User: The target is a bacterial ferredoxin.

Target sequence: MAKGKNVKHIINKSWCKGCGICVHFCPKQVLELNSDEKAVAVRPEDCIACKLCELRCPDLAIQILVEEE

Starting minibinder sequence: SEARESMYEFANGFRDNLIDAGVDVSKFDEGMDLFDDEDYDDALDLFIDAATDYADKGHPEQGARARENFRKNIDMAKNS

Folding the sequences together gives this model.
Amino acid sequence: MAKGKNVKHIINKSWCKGCGICVHFCPKQVLELNSDEKAVAVRPEDCIACKLCELRCPDLAIQILVEEE
Amino acid sequence: SEARESMYEFANGFRDNLIDAGVDVSKFDEGMDLFDDEDYDDALDLFIDAATDYADKGHPEQGARARENFRKNIDMAKNS
């Protein structure tokens, strides 16, 4: 049962300006803006590692790290 | 294509950051014209130059990440 991917969401809140692009394009609704308008992973277990959020962030604030096993 | 759409989303937003930092966007805009024509290697060279100018304007870490992100987006566009 431990054959899933390990996905780590690294979010630099000092770079994030709260544009919401990553929230809008996440197909599994993993991300939300918190009360400070910073991106946070609220359902990280649902992430499919598509990397749309990382590729599209204009502030480079989010990285997706994928580890097998 | 999805790969090209990702590049446009990133590039359009990043352009605003170049302007805010005082980087001349003429190279970047030329790079976007080359990207439109699918001249990906030449476009990437100009995007790398713009991100390096951004780093030099006081954003060394974000500039380095931007160069990496341009390489990823270009690679996806070439292989899509």

Expert: All the structures and effects described here come from computational predictions of the binding interface, not from measurements.

User: What does the swap S6T do in the binder's first helix?

Expert: The original S6 rests against the target's R56 and hydrogen-bonds to it. The swap is predicted to be helpful, and this variant becomes the best design so far. T6 keeps that bond and also reaches the target's L55, probably because threonine adds a methyl group while retaining the hydroxyl. Elsewhere, the binder's E9 gains contact with the target's I21.

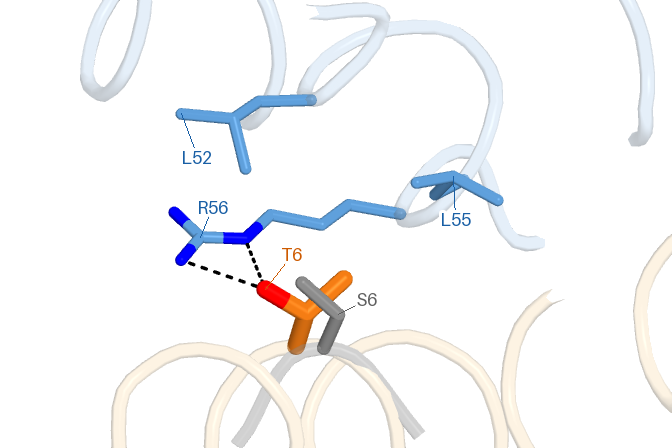
S6T is shown with the old side chain in gray, the new one in orange, and target residues L52, L55 and R56 in blue. Only one of the repeated predictions is pictured each time, with dashes for its possible hydrogen bonds; the discussion ignores those that don't recur across predictions.

User: With T6 in place, what about E2D?

Expert: The binder's E2 only grazes the target's L52 and R56. Shortening it is predicted to be harmless but brings no gain, so E2 stays. D2 has no lasting contact with the target, which suggests that the glutamate contributes little in this design.

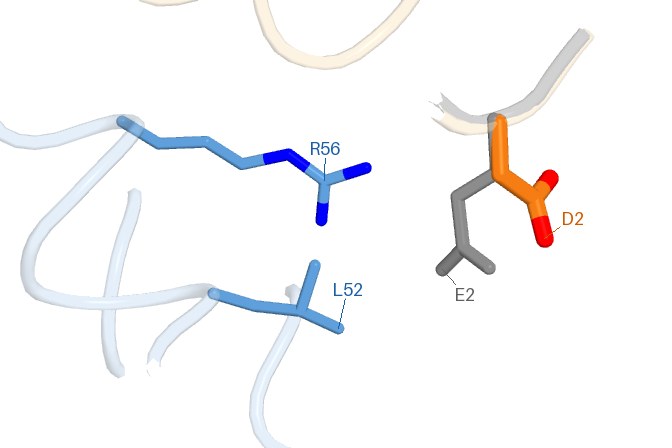
E2D is shown with target residues L52 and R56.

User: How does F10Y fare?

Expert: F10, in the binder's first helix, lies against the target's R56, C57, P58 and L60. This swap is predicted to be harmful, and F10 is kept. Y10 touches the same residues, so the contacts alone don't explain the result. One possibility is that the added hydroxyl is costly to bury beside nonpolar proline and leucine side chains.

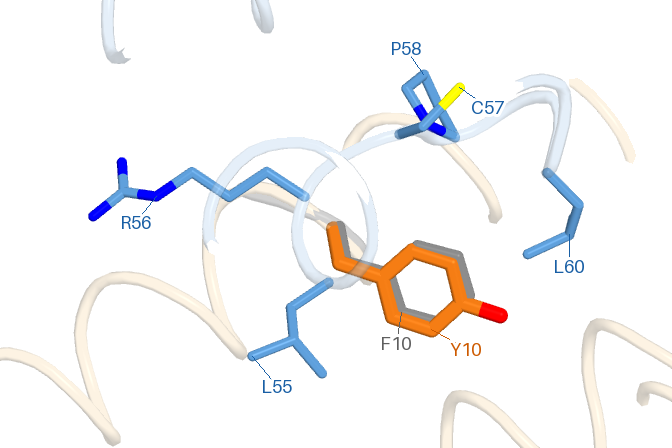
F10Y is shown with target residues R56, C57, P58 and L60.

User: What happens with G13V?

Expert: G13, further along the same helix, just brushes the target's P58. Valine here is predicted to be harmful, so glycine stays. V13 makes fuller contact with P58, but the binder's E9 leaves the target's I21, and the binder's N73 loses its hydrogen bond to the backbone of the target's L55. The branched side chain may shift how the whole binder sits.

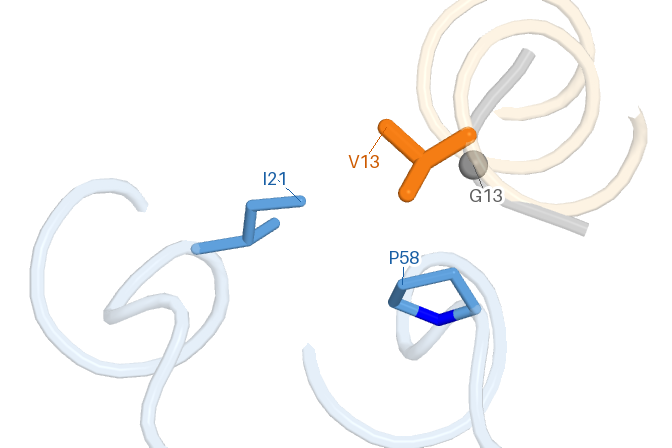
G13V is shown with target residues I21 and P58.

User: What does F10Q do?

Expert: The ring of the binder's F10 covers the target's R56, C57, P58 and L60. Replacing it with glutamine is predicted to be very harmful, and the variant is dropped. Q10 touches only R56, and the binder's N69 loses its hydrogen bond to the backbone of the target's L55. A flexible polar amide is probably a poor substitute for a broad nonpolar face on this patch.

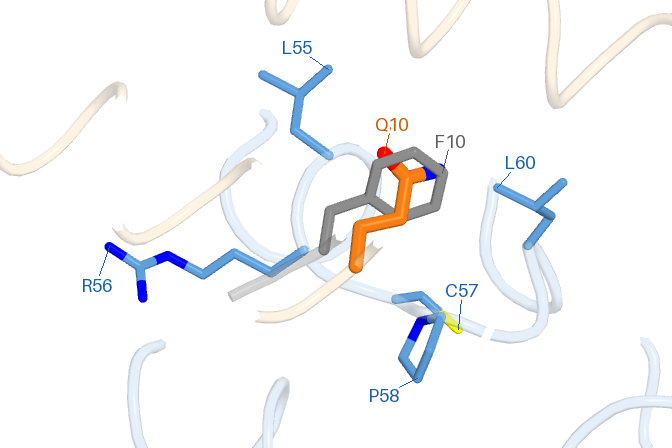
F10Q is shown with target residues R56, C57, P58 and L60.

User: And F10M?

Expert: This takes the same ring away from the target's R56, C57, P58 and L60. It is predicted to be harmful, though less so than glutamine, and F10 remains. M10 holds on to R56 and L60 but misses C57 and P58, and the binder's N69 again loses its hydrogen bond. Methionine seems to supply some of the needed hydrophobic character without the ring's shape.

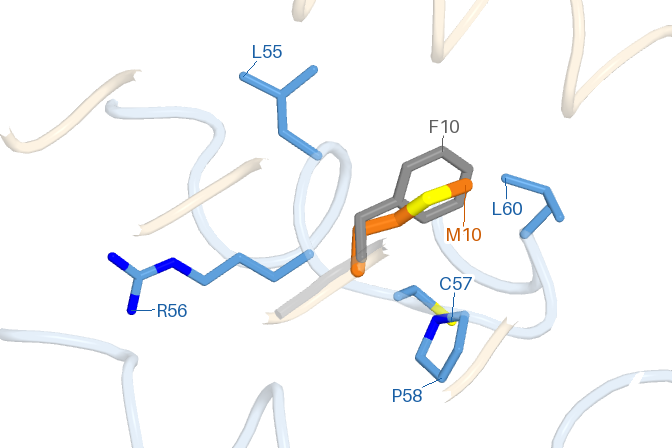
F10M is shown with target residues R56, C57, P58 and L60.

User: What is the effect of E9Y?

Expert: E9, in the binder's first helix, sits against the target's I21, F25 and R56. Tyrosine is predicted to be helpful and joins T6 in the best design so far. Y9 has the same neighbors, but an aromatic ring likely suits isoleucine and phenylalanine better than a carboxylate does, and it can also lie along an arginine. A salt bridge appears as well, between the binder's D20 and the target's K17.

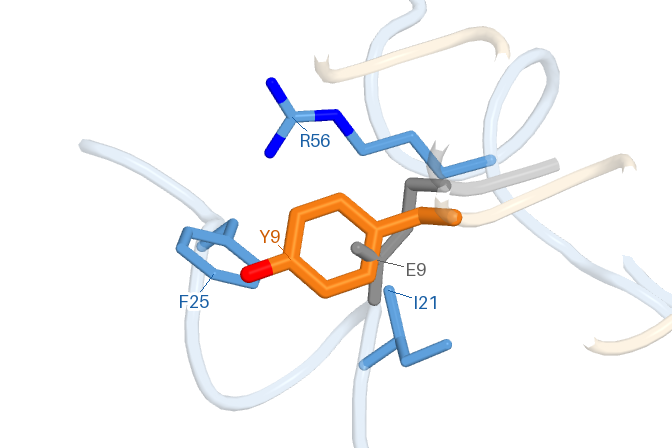
E9Y is shown with target residues I21, F25 and R56.

User: What about A66L, in the binder's fourth helix?

Expert: The small A66 side chain meets the target's L60. Enlarging it is predicted to be very harmful, so alanine stays. L66 still touches L60, but the binder's Y9 loses the target's I21, and the binder's N69 moves its hydrogen bond along the target backbone from L55 to E54. There is probably too little room for leucine without displacing the surrounding interface.

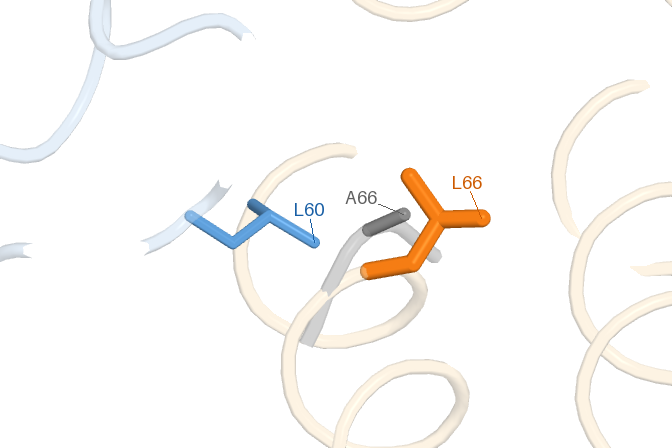
A66L is shown with target residue L60.

User: How does R67K turn out?

Expert: R67 is also in the fourth helix but makes no consistent contact with the target. The swap is predicted to be harmless, and the best design so far is unchanged. K67 doesn't engage the target either, so exchanging these positive residues likely matters little, although the binder's Y9 does lose touch with the target's I21.

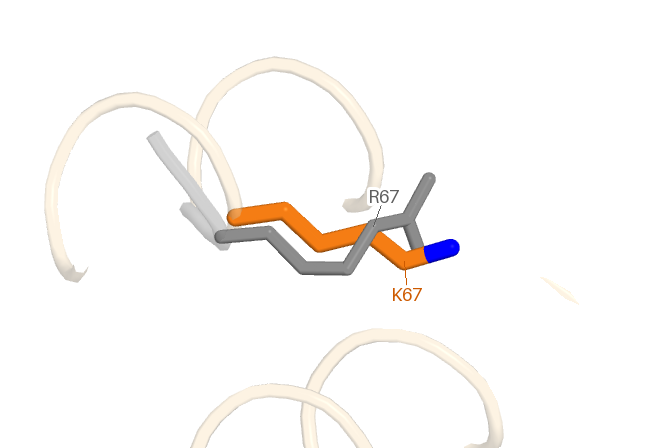
R67K is shown with no target residue near enough to be drawn.

User: What does G13W do?

Expert: The binder's G13 has only a glancing contact with the target's P58. Tryptophan is predicted to be very harmful and is not kept. W13 reaches the target's I21 and P58, while the binder's Y9 loses I21 and its D20 loses the salt bridge to the target's K17. The large ring may act as a wedge, making its own contacts at the expense of the overall fit.

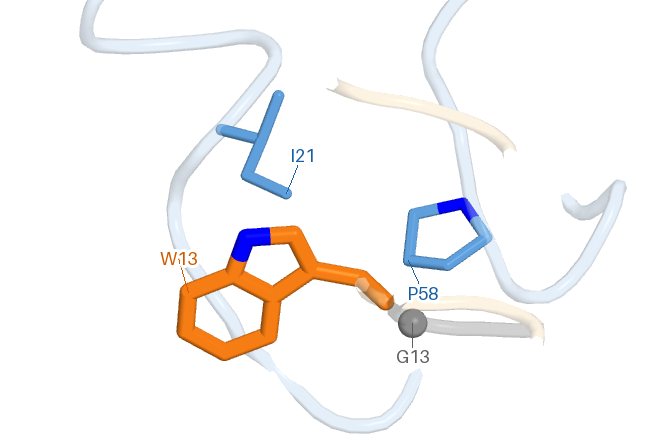
G13W is shown with target residues I21 and P58.

User: What about E5Q/Q62K/M76L together?

Expert: In the binder, E5 skims the target's R56, Q62 lies on the target's W15 and hydrogen-bonds to the backbone of its D59, and M76 rests on the target's L55. The combination is predicted to be harmless, with no advantage, and is not carried forward. Q5 still skims R56, K62 touches the target's W15 and L60 without the hydrogen bond, and L76 hardly reaches L55. The swaps could each be minor or could offset one another.

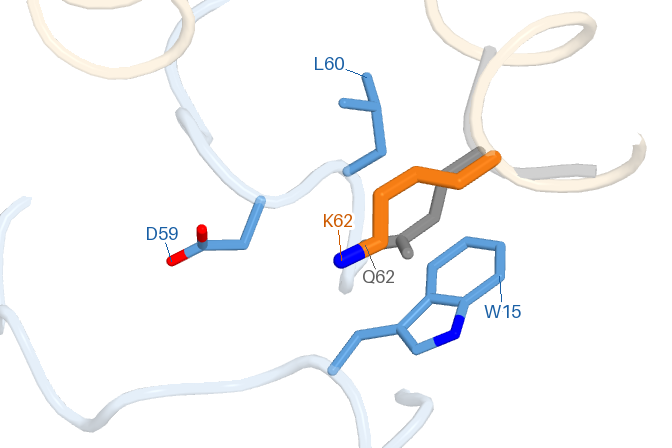
Q62K is shown with target residues W15, D59 and L60.

User: How does Y9F/G13M/Q62Y fare?

Expert: Beforehand, the binder's Y9 contacts the target's I21, F25 and R56, its G13 grazes the target's P58, and its Q62 engages the target's W15 and D59. This variant is predicted to be very harmful and is set aside. F9 keeps the same neighbors, M13 presses on I21 and P58, and Y62 retains only W15. The binder's N17 also loses its hydrogen bonds to the target's K17 and D59. Crowding at position 13 would fit the earlier variants, but no single swap can be blamed.

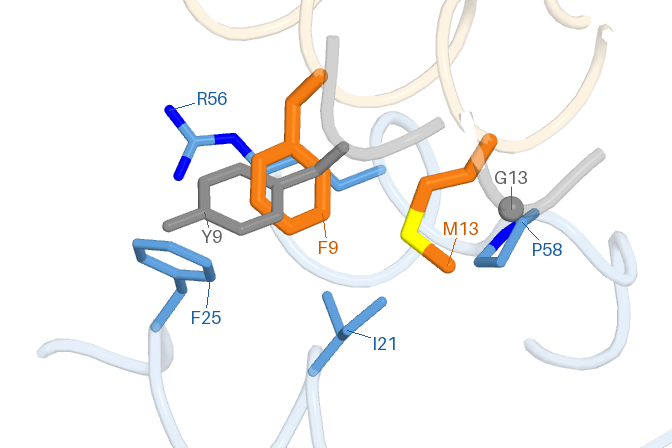
Y9F/G13M is shown with target residues I21, F25, R56 and P58.

User: What happens with T6I/Q62K/M76L?

Expert: The binder's T6 touches the target's L55 and hydrogen-bonds to its R56. Binder residue Q62 meets the target's W15 and D59, and binder residue M76 meets L55. Together these swaps are predicted to be helpful, and all three enter the best design so far. I6 gives up the hydrogen bond but lies against the target's L52, L55 and R56. K62 contacts the target's W15, D59 and L60, while L76 only brushes L55.

Since Q62K/M76L brings no gain alongside E5Q, a better nonpolar fit of isoleucine against the leucines is a plausible explanation, though no variant tests T6I alone.

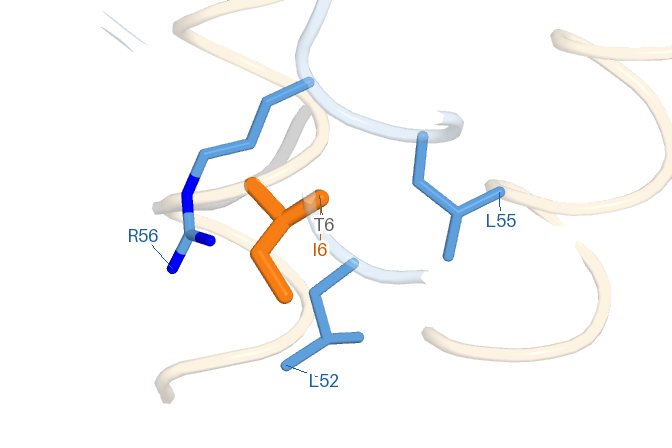
T6I is shown with target residues L52, L55 and R56.

User: On that design, what does Y9W do?

Expert: The binder's Y9 lies across the target's I21, F25 and R56. Tryptophan is predicted to be harmless but no better, so Y9 stays. W9 meets the same residues, suggesting that this site accepts a larger aromatic ring but has little use for the extra surface.

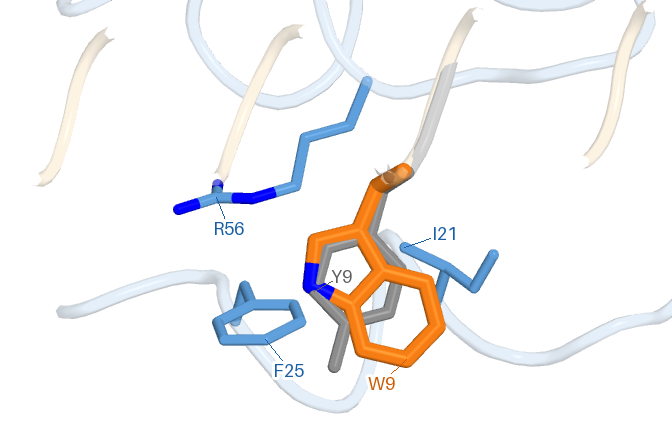
Y9W is shown with target residues I21, F25 and R56.

User: And L76A?

Expert: L76, near the binder's C-terminus, makes only faint contact with the target's L55. Trimming it is predicted to be harmless, and with nothing gained, leucine remains. A76 has no stable contact, and the binder's E2 loses a salt bridge it makes with the target's R56 in the best design so far. Position 76 appears to be peripheral.

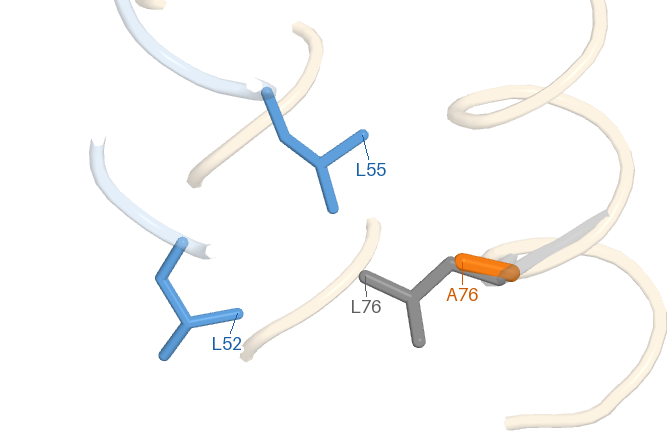
L76A is shown with target residues L52 and L55.

User: What is the effect of I6T/Y9F/N69V?

Expert: The binder's I6 contacts the target's L52, L55 and R56, and its Y9 contacts the target's I21, F25 and R56. Its N69 touches the target's L55 and L60 and hydrogen-bonds to the L55 backbone. The set is predicted to be harmful and is not adopted. T6 regains the hydrogen bond to R56 but loses L52, F9 loses I21, and V69 keeps its neighbors without the backbone bond. Any of these losses could contribute.

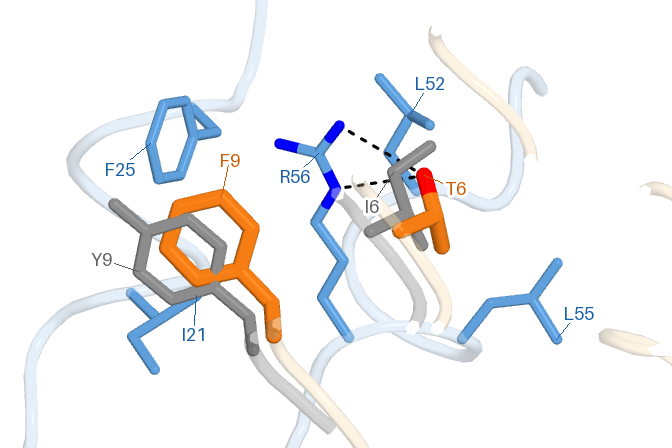
I6T/Y9F is shown with target residues I21, F25, L52, L55 and R56.

User: How about E2R/F10Y/A66L?

Expert: The binder's E2 forms a salt bridge with the target's R56, its F10 sits on the target's R56, P58 and L60, and its A66 also meets L60. This combination is predicted to be very harmful and is discarded. The binder can't be placed reliably on the target, so there are no new contacts to describe. F10Y and A66L are each unfavorable alone, and R2 might add repulsion from R56.

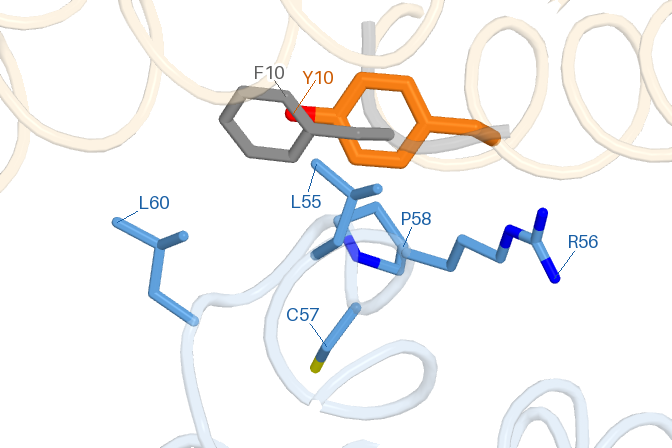
F10Y is shown with target residues R56, C57, P58 and L60.

User: What does G13Y do?

Expert: The binder's G13 still only skims the target's P58. Tyrosine is predicted to be very harmful, and glycine is retained. Y13 rests on P58, and the binder's K62 loses contact with the target's D59. These modest changes don't account for so large an effect, but the other swaps at position 13 also suggest a lack of room.

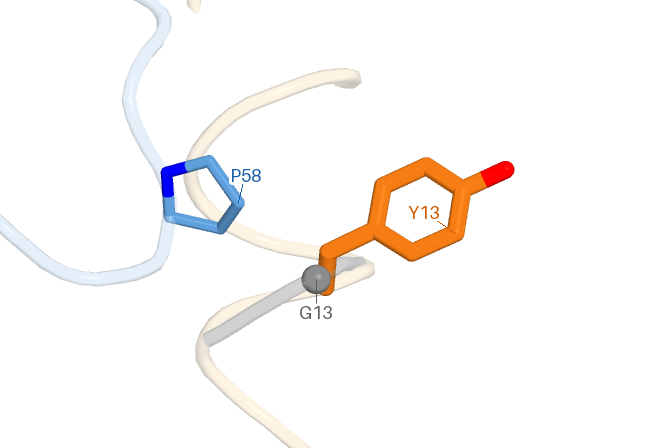
G13Y is shown with target residue P58.

User: What happens with N69H?

Expert: N69, in the binder's fourth helix, touches the target's L55 and L60 and hydrogen-bonds to the L55 backbone. Histidine is predicted to be harmful, so asparagine stays. H69 keeps those neighbors but bonds to the backbone of the target's E54 instead. The binder's N73 loses its own bond to L55, and its R65 no longer lies against the target's L60 and Q63. The bulkier ring probably disturbs how this helix lines up with the target.

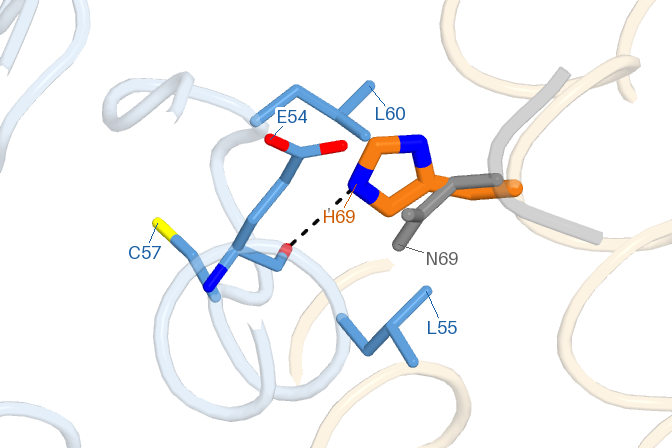
N69H is shown with target residues E54, L55, C57 and L60.

User: Which design is best overall?

Expert: It carries S6I/E9Y/Q62K/M76L relative to the start. It is predicted to be much better than the starting design, and its interface is modelled with confidence.

Final sequence: SEAREIMYYFANGFRDNLIDAGVDVSKFDEGMDLFDDEDYDDALDLFIDAATDYADKGHPEKGARARENFRKNIDLAKNS

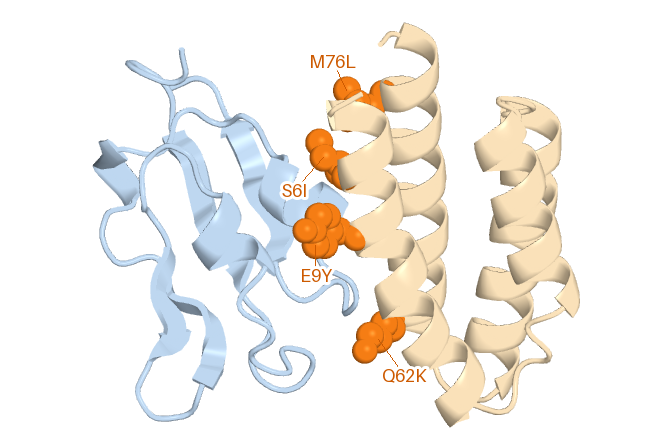
The whole final complex is shown with the target in pale blue, the binder in pale orange, and the side chains that differ from the start as orange spheres.

User: What does this target want from a binder?

Expert: The predictions favor closely fitted hydrophobic side chains along the binder's first helix. Isoleucine at position 6 appears to suit the target's L52 and L55, and tyrosine or tryptophan at 9 suits the target's I21, F25 and R56. At 10, phenylalanine over the target's P58 and L60 is preferred to tyrosine, methionine and especially glutamine.

They also favor keeping the binder's G13 and A66 small, opposite the target's P58 and L60. Every variant that enlarges either one fares worse, even when it adds contacts.

Polar binder residues complete the modelled interface. N17 hydrogen-bonds to the target's K17 and D59, while the binder's R65, N69 and N73 bond to the target's backbone. Of these only N69 is varied, and asparagine is favored there. Binder positions 2, 67 and 76 tolerate the single swaps tried, and 62 accepts glutamine or lysine beside the target's W15. The changes to avoid, according to the predictions, are added bulk at 13 or 66, added polarity or loss of the ring at 10, and swaps that disrupt the hydrogen bonds to the backbone of the target's L55.